Redesigning a minibinder for a Trametes ubiquitin-like protease domain protein

The target is a ubiquitin-like protease family profile domain-containing protein from Trametes.

Target sequence: MALRATIQPVKLDSDSLYIYTLPRLSNTFHWALVHIDGNGVATRHHWAATTLDPQGPEAYVEQALPHGPLSQVEKDHILAYFKISEYSPIDVTTLRRICASVFPKSYPTAQANRRADITGRAWVTHILEQLIGLERAQEIEELVKKHSTTCSNTFATDFLFQRPYEMQVYTL

Starting minibinder sequence: MKKFSEVDWDNPTDKEERAARRIATLGLIVGPDELTVEGLRAKGLHPAVVAAFEKIMNDPGSISDEEDELLDDLDDHLRR

In silico complex, binder last:
Amino acid sequence: MALRATIQPVKLDSDSLYIYTLPRLSNTFHWALVHIDGNGVATRHHWAATTLDPQGPEAYVEQALPHGPLSQVEKDHILAYFKISEYSPIDVTTLRRICASVFPKSYPTAQANRRADITGRAWVTHILEQLIGLERAQEIEELVKKHSTTCSNTFATDFLFQRPYEMQVYTL
Amino acid sequence: MKKFSEVDWDNPTDKEERAARRIATLGLIVGPDELTVEGLRAKGLHPAVVAAFEKIMNDPGSISDEEDELLDDLDDHLRR
Repeated sequence: MALRATIQPVKLDSDSLYIYTLPRLSNTFHWALVHIDGNGVATRHHWAATTLDPQGPEAYVEQALPHGPLSQVEKDHILAYFKISEYSPIDVTTLRRICASVFPKSYPTAQANRRADITGRAWVTHILEQLIGLERAQEIEELVKKHSTTCSNTFATDFLFQRPYEMQVYTL
Repeated sequence: MKKFSEVDWDNPTDKEERAARRIATLGLIVGPDELTVEGLRAKGLHPAVVAAFEKIMNDPGSISDEEDELLDDLDDHLRR
């Protein structure tokens, strides 16, 4: 049996910002941000499909995580979390404004978005540019891609040999 | 042409590695016991996903860039 997502909440640090990645059916990853305020209240922020149509438009989507990030995404298998060590805490309202500013509009289809580099990866990187500067955001983007690729290969191998996958947490 | 089960998984090509990642991801979505053409159809997956799965199982190196993009679009939908 392949490793399934952790059912228990992951304890992530307060006043912190994390990226996580999920495996996709293609050769890419789904990227999301998890913001945790000073009281430990967690929210997920990502660029995501807004309809059930797989060809449909995308937008900034936010979701509260009342029991921690894994309880809200237990159906999706998280490859890894990445803590952003140079992050200076901001309130969630400030983060929402930044997230909403990244892409003004979706094309009518997700395929058109990807052709225009309107992707969850690019969305996260643009937010990091505003928070910690261009050079560090680009470095983090490459590290997340590198580690997520390694994690995805490990996940696939664990699945093929029917052994548990151990989700990873990095500090970048 | 090698079937998925015939690949040397100690030394796969890049395309075979990508295929393994796709199969493992489908297994997570539907459960390993439902990872068959019949199982995917019974779970109501998009016919294009079912066709890509069948293609991968018969020739894991065959998925085109266009099929990758389609699978990516359908994966986004599944994660809503």

All structures here, and all verdicts on whether a replacement strengthens, weakens or maintains binding, are computed rather than measured.

What happens when the starting binder, our first reference, receives p.Leu28His in helix 1 and p.Arg79Trp in its C-terminal tail? The mutant is expected to reduce affinity and is not adopted. In the reference, Leu28 rests against the target's His77 and Phe155, while Arg79 forms a salt bridge with target Asp76 and a hydrogen bond to the backbone of target Pro23. The mutant cannot be placed reliably on the target. Losing either the aliphatic contact or the positive charge could be responsible.

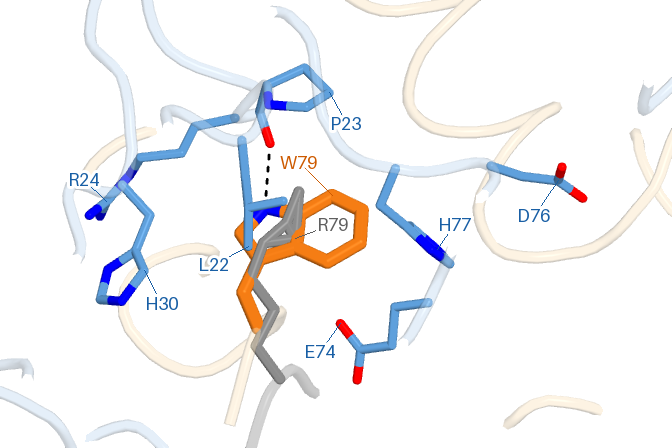
The p.Arg79Trp site near target Pro23, Asp76 and His77, with the old side chain gray, the new one orange and target residues blue. Dashes in these pictures mark polar contacts in a single prediction; some don't hold up in repeat predictions, and the text doesn't count them.

How does the more conservative pair p.Leu28Ile and p.Asp76Glu fare? It too is expected to reduce affinity, so the reference stands. The binder's tail residue Asp76 pairs with target Arg24 and Arg114, although it also lies near the like-charged target Glu58. Both replacements preserve chemistry while altering shape or reach, yet no dependable bound arrangement emerges, and their effects cannot be separated.

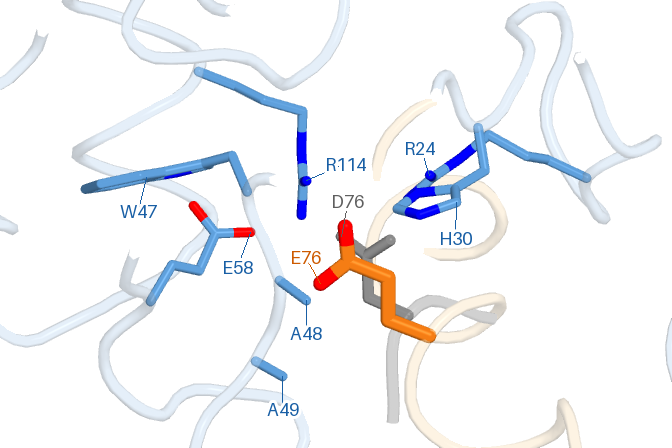
The p.Asp76Glu replacement laid onto the earlier pose, near target Arg24, Glu58 and Arg114.

What about p.Leu78Glu alone, also in the tail? This replacement is expected to enhance affinity, and the mutant becomes the reference. Leucine only grazes target Leu25, glutamate only grazes target Ala49, and binder Asp76 loses its salt bridge to target Arg114. These contacts do not explain the gain, though a charged residue may suit a position with so little to pack against.

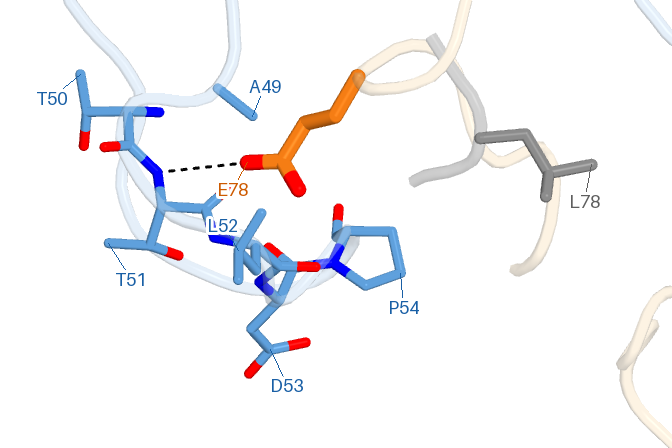
The p.Leu78Glu site near target Ala49 and Pro54, with the old binder laid onto the new pose.

Next, what comes of p.Thr25Val in helix 1 together with p.Pro32Arg in the following loop? The pair is expected to enhance affinity, and both are carried forward. Valine sits against target Pro23, Arg24 and Leu25 just as threonine does, with a methyl in place of the hydroxyl. Where proline hardly reaches target Phe159, arginine hydrogen-bonds to its backbone and lies against both it and target Gln162. Binder Trp9 also picks up target Phe161. A greasier contact and a longer reach are both plausible contributors.

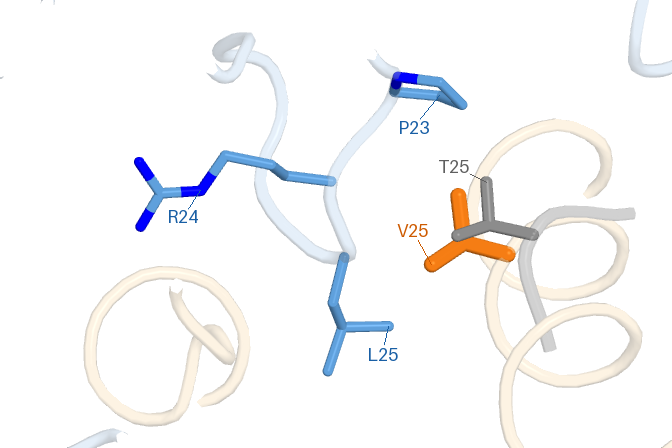
The p.Thr25Val replacement beside target Pro23, Arg24 and Leu25.

Suppose helix 1 now takes p.Glu17Asp and p.Leu28Asn: which way does the prediction move? This mutant is expected to reduce affinity sharply and is set aside. Glu17 skims target Asn153, whereas the shorter aspartate has no lasting partner. Asn28 hydrogen-bonds to the backbone of target Phe155 and touches target Phe159, but leucine's contact with target His77 is gone. The binder shifts, separating its Trp9 from target Phe161 and its Arg18 from target Asn27. A polar amide may be a poor match for this aromatic patch, although position 17 could share the blame.

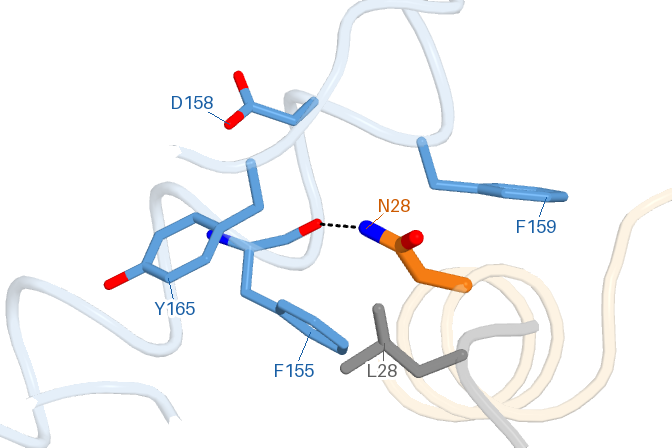
The p.Leu28Asn site near target Phe155 and Phe159, with the old binder laid onto the new pose.

What does p.Glu17Phe do by itself? It is expected to leave affinity about the same, and the reference is unchanged. The ring settles against target Asn153, which glutamate only brushes, so fuller contact there is apparently not enough on its own.

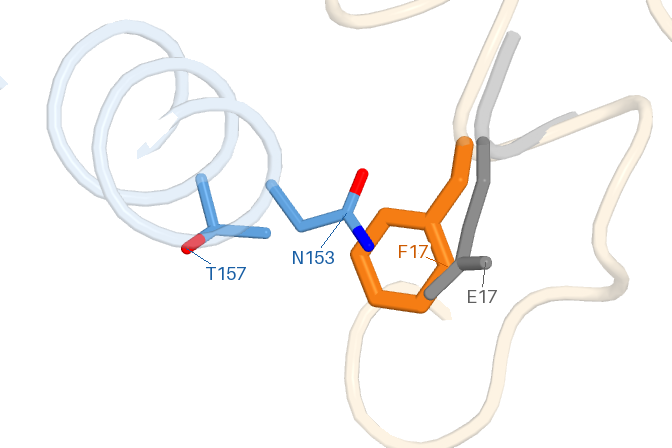
The p.Glu17Phe replacement near target Asn153 and Thr157.

Turning to helix 4, what is the effect of p.Asp72Val? A large loss: the replacement is expected to reduce affinity and is dropped. Both side chains touch target Ser26, but the binder moves. Its Trp9 leaves target Leu160, its Ala24 leaves target Phe155 and its Arg18 leaves target Asn27, and new contacts elsewhere evidently do not compensate. A branched, nonpolar side chain may suit neither the helix nor the polar target surface here.

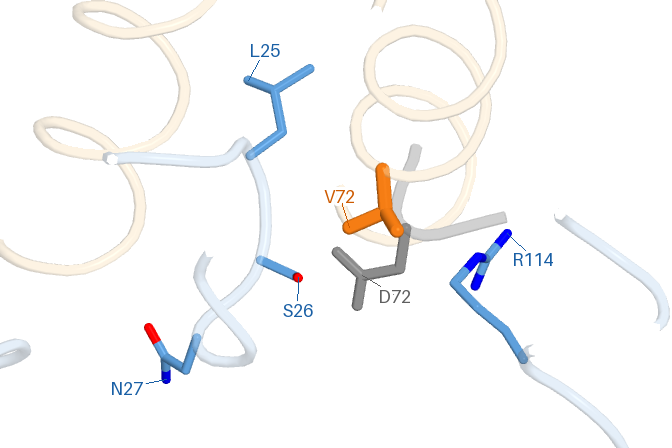
The p.Asp72Val replacement near target Ser26, Asn27 and Arg114.

Back in helix 1, how does the binder respond to p.Val25Leu? The mutant is expected to reduce affinity, so valine stays. Leucine meets the same target residues, Pro23, Arg24 and Leu25, but the pose changes. Binder Asp73 trades a backbone hydrogen bond with target Arg114 for one with target Gln55, and binder Asp75 loses hydrogen bonds to target Ser26 and Gln55. The site seems sized for a compact residue such as valine or threonine.

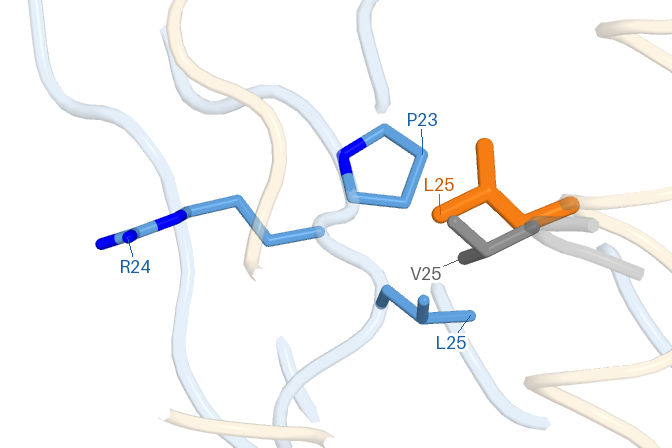
The p.Val25Leu replacement against target Pro23, Arg24 and Leu25.

What would you predict for p.Arg32Tyr, in the loop after helix 1? It is expected to reduce affinity greatly and is not kept. With the arginine that holds target Phe159 and Gln162 gone, the model finds no convincing way to seat the binder. A rigid ring probably cannot reproduce arginine's flexible reach to the target backbone.

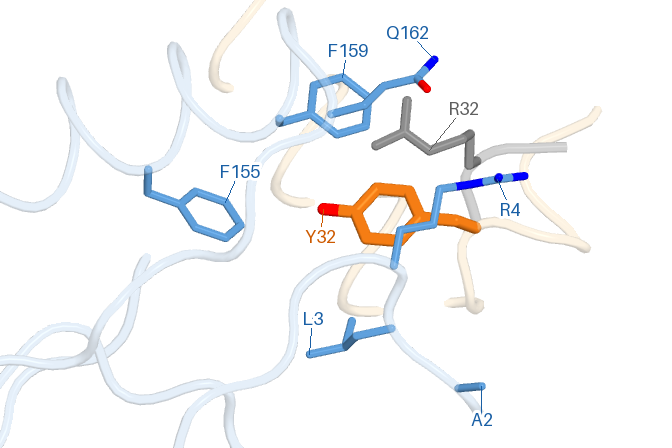
The p.Arg32Tyr replacement near target Phe155, Phe159 and Gln162.

And p.Arg32Trp at the same position? Again the mutant is expected to reduce affinity by a wide margin, leaving the reference in place. Its placement is likewise uncertain. Since the earlier proline allows a bound pose with hardly any contact here, the trouble may be aromatic bulk as well as the lost hydrogen bond.

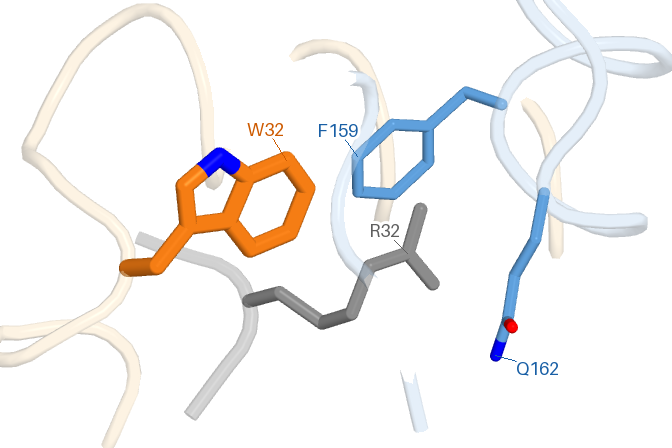
The p.Arg32Trp replacement beside target Phe159 and Gln162.

How about p.Arg18Ser in helix 1 with p.Arg80Tyr at the C-terminus? Together they are expected to preserve affinity, more or less, and neither is adopted. Serine scarcely reaches target Asn27, on which Arg18 leans. Arg80 touches target Val61 and makes a backbone hydrogen bond with target Ala49, whereas tyrosine lies against target His77. Binder Glu78 also comes near the like-charged target Glu58. Either these changes matter little or they offset one another.

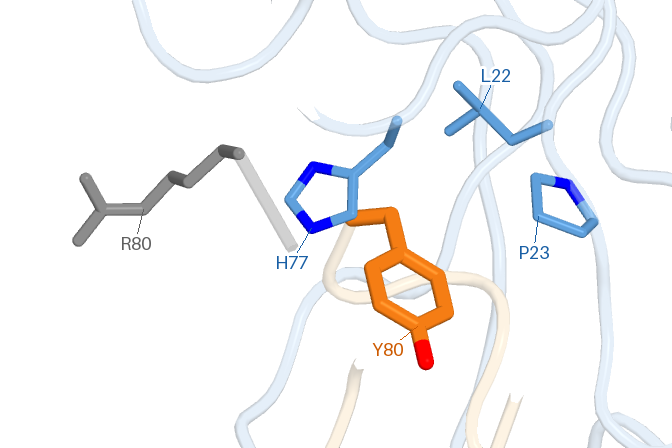
The p.Arg80Tyr site near target Pro23 and His77, with the old binder laid onto the new pose.

What if p.Val25Leu is combined with p.Asp72Glu? The combination is expected to reduce affinity severely and is discarded. Both replacements lengthen side chains facing one stretch of the target, from Pro23 to Ser26, and no trustworthy pose results. Leucine alone gives a smaller predicted loss, so glutamate may add to the crowding, though it is not tested alone.

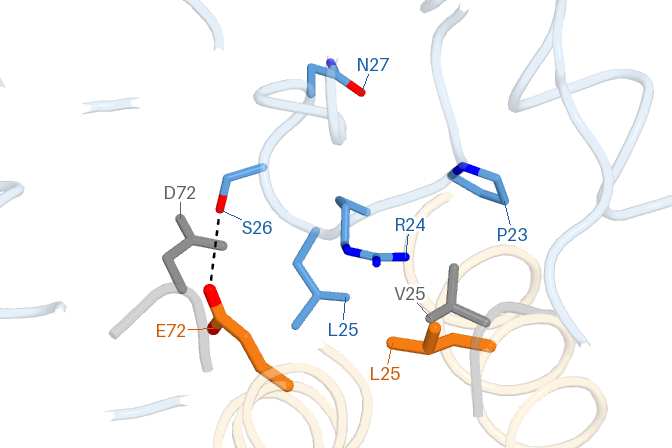
The p.Val25Leu and p.Asp72Glu replacements along target Pro23 to Asn27.

Now consider p.Pro12Ala, in the loop before helix 1, with p.Glu17Leu: what follows? This mutant is expected to enhance affinity and takes over as the reference. Neither residue at position 12 keeps in touch with the target, while Leu17 packs against target Asn153. Phenylalanine reaches that same residue without a predicted gain, so the contact alone is no explanation. Leucine's shape, its helix-forming tendency or the freer loop might each contribute.

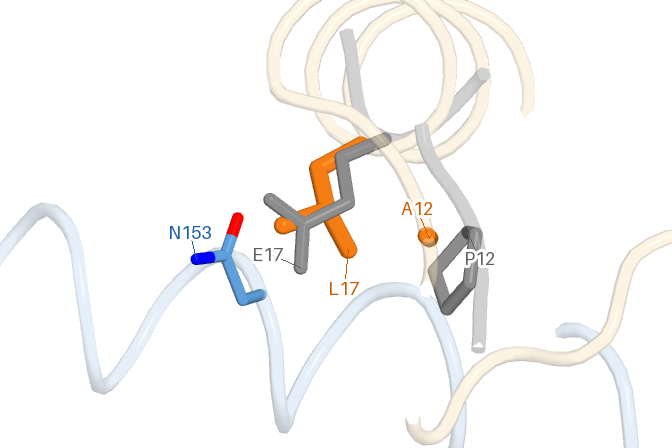
The p.Glu17Leu and p.Pro12Ala replacements, with target Asn153.

Where does p.Ile56Ser, in helix 3, lead? It is expected to enhance affinity, giving a new reference. Neither isoleucine nor serine makes steady contact with the target, but the binder settles differently. Its Asp68 now lies against target Ser26 and Asn27 and hydrogen-bonds to the Asn27 backbone, a bond that binder Asp72 gives up. Binder Arg22 lets go of target Leu25. The benefit appears indirect, perhaps arising from how the binder's helices fit together.

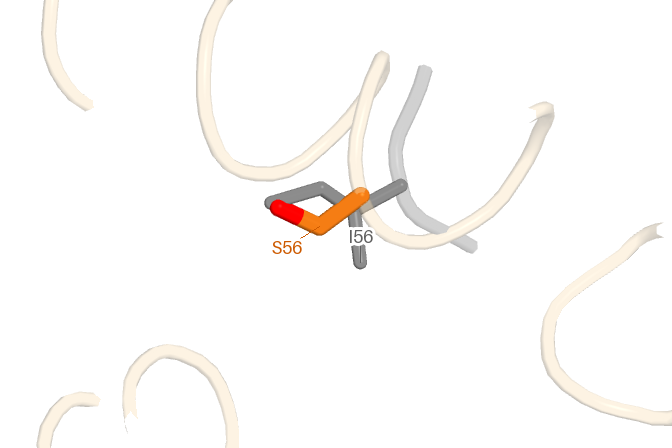
The p.Ile56Ser replacement, with no target residue close enough to be drawn.

Returning to helix 4, how does p.Asp72His compare? Affinity is expected to stay roughly level, and aspartate is retained. In the current reference, Asp72 forms a salt bridge with target Arg24 and hydrogen bonds with target Ser26, Thr28 and Arg114. Histidine keeps contact with Ser26 and hydrogen-bonds to Arg114, while binder Glu69 gains a salt bridge to that arginine, possibly making up the difference. A negative charge at position 72 thus seems dispensable. Polarity alone may not suffice either, given the glutamate mutant.

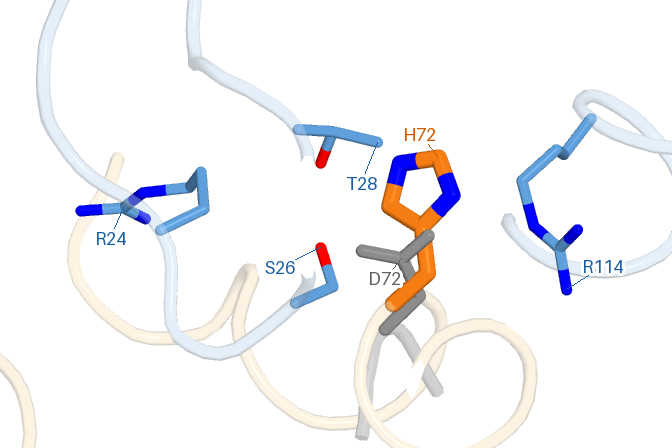
The p.Asp72His replacement among target Arg24, Ser26, Thr28 and Arg114.

What does p.Ile23Val in helix 1 bring? It is expected to preserve affinity overall, so the reference stays. Both side chains make only glancing contact with target Phe159, which may be why trimming a carbon matters little, even though binder Asp68 loses its hydrogen bond to target Asn27.

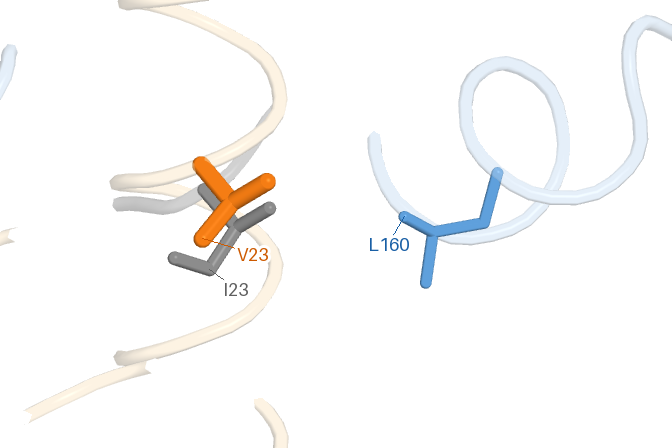
The p.Ile23Val replacement near target Leu160.

The best design overall carries p.Pro12Ala, p.Glu17Leu, p.Thr25Val, p.Pro32Arg, p.Ile56Ser and p.Leu78Glu. It is expected to enhance affinity greatly over the starting binder, and its interface is modelled with confidence.

Final minibinder sequence: MKKFSEVDWDNATDKELRAARRIAVLGLIVGRDELTVEGLRAKGLHPAVVAAFEKSMNDPGSISDEEDELLDDLDDHERR

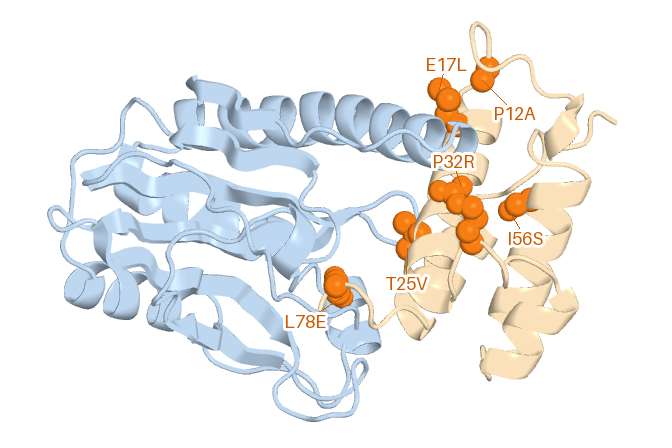
The final complex, with the target pale blue, the binder pale orange and side chains that differ from the start as orange spheres.

So what does this target want? The predictions favor nonpolar cover for its helical patch of Phe155, Ala156, Phe159, Leu160 and Phe161, supplied by binder Phe4, Trp9, Ala24, Leu28 and Leu35. Beside that patch, they favor a flexible hydrogen-bond donor, Arg32, reaching the backbone of target Phe159. Binder Leu17 rests on target Asn153, and binder Arg21 hydrogen-bonds to target Asn27 and Ser152.

Around the target's Pro23 to Thr28, the predictions favor a compact residue at binder position 25, with the binder's Leu26 and Leu71 flanking target Leu25. Polar groups complete this side: binder Asp68, Asp72, Asp73 and Asp75 engage that stretch or target Gln111 and Arg114, and histidine is tolerated at 72. Binder Ser56 and Glu78 are favored too, despite little or no direct contact.

The predictions argue against aromatic rings at binder position 32, leucine at 25 and valine at 72. They also suggest caution with glutamate at 72 and with replacing Leu28, although those changes appear only alongside others.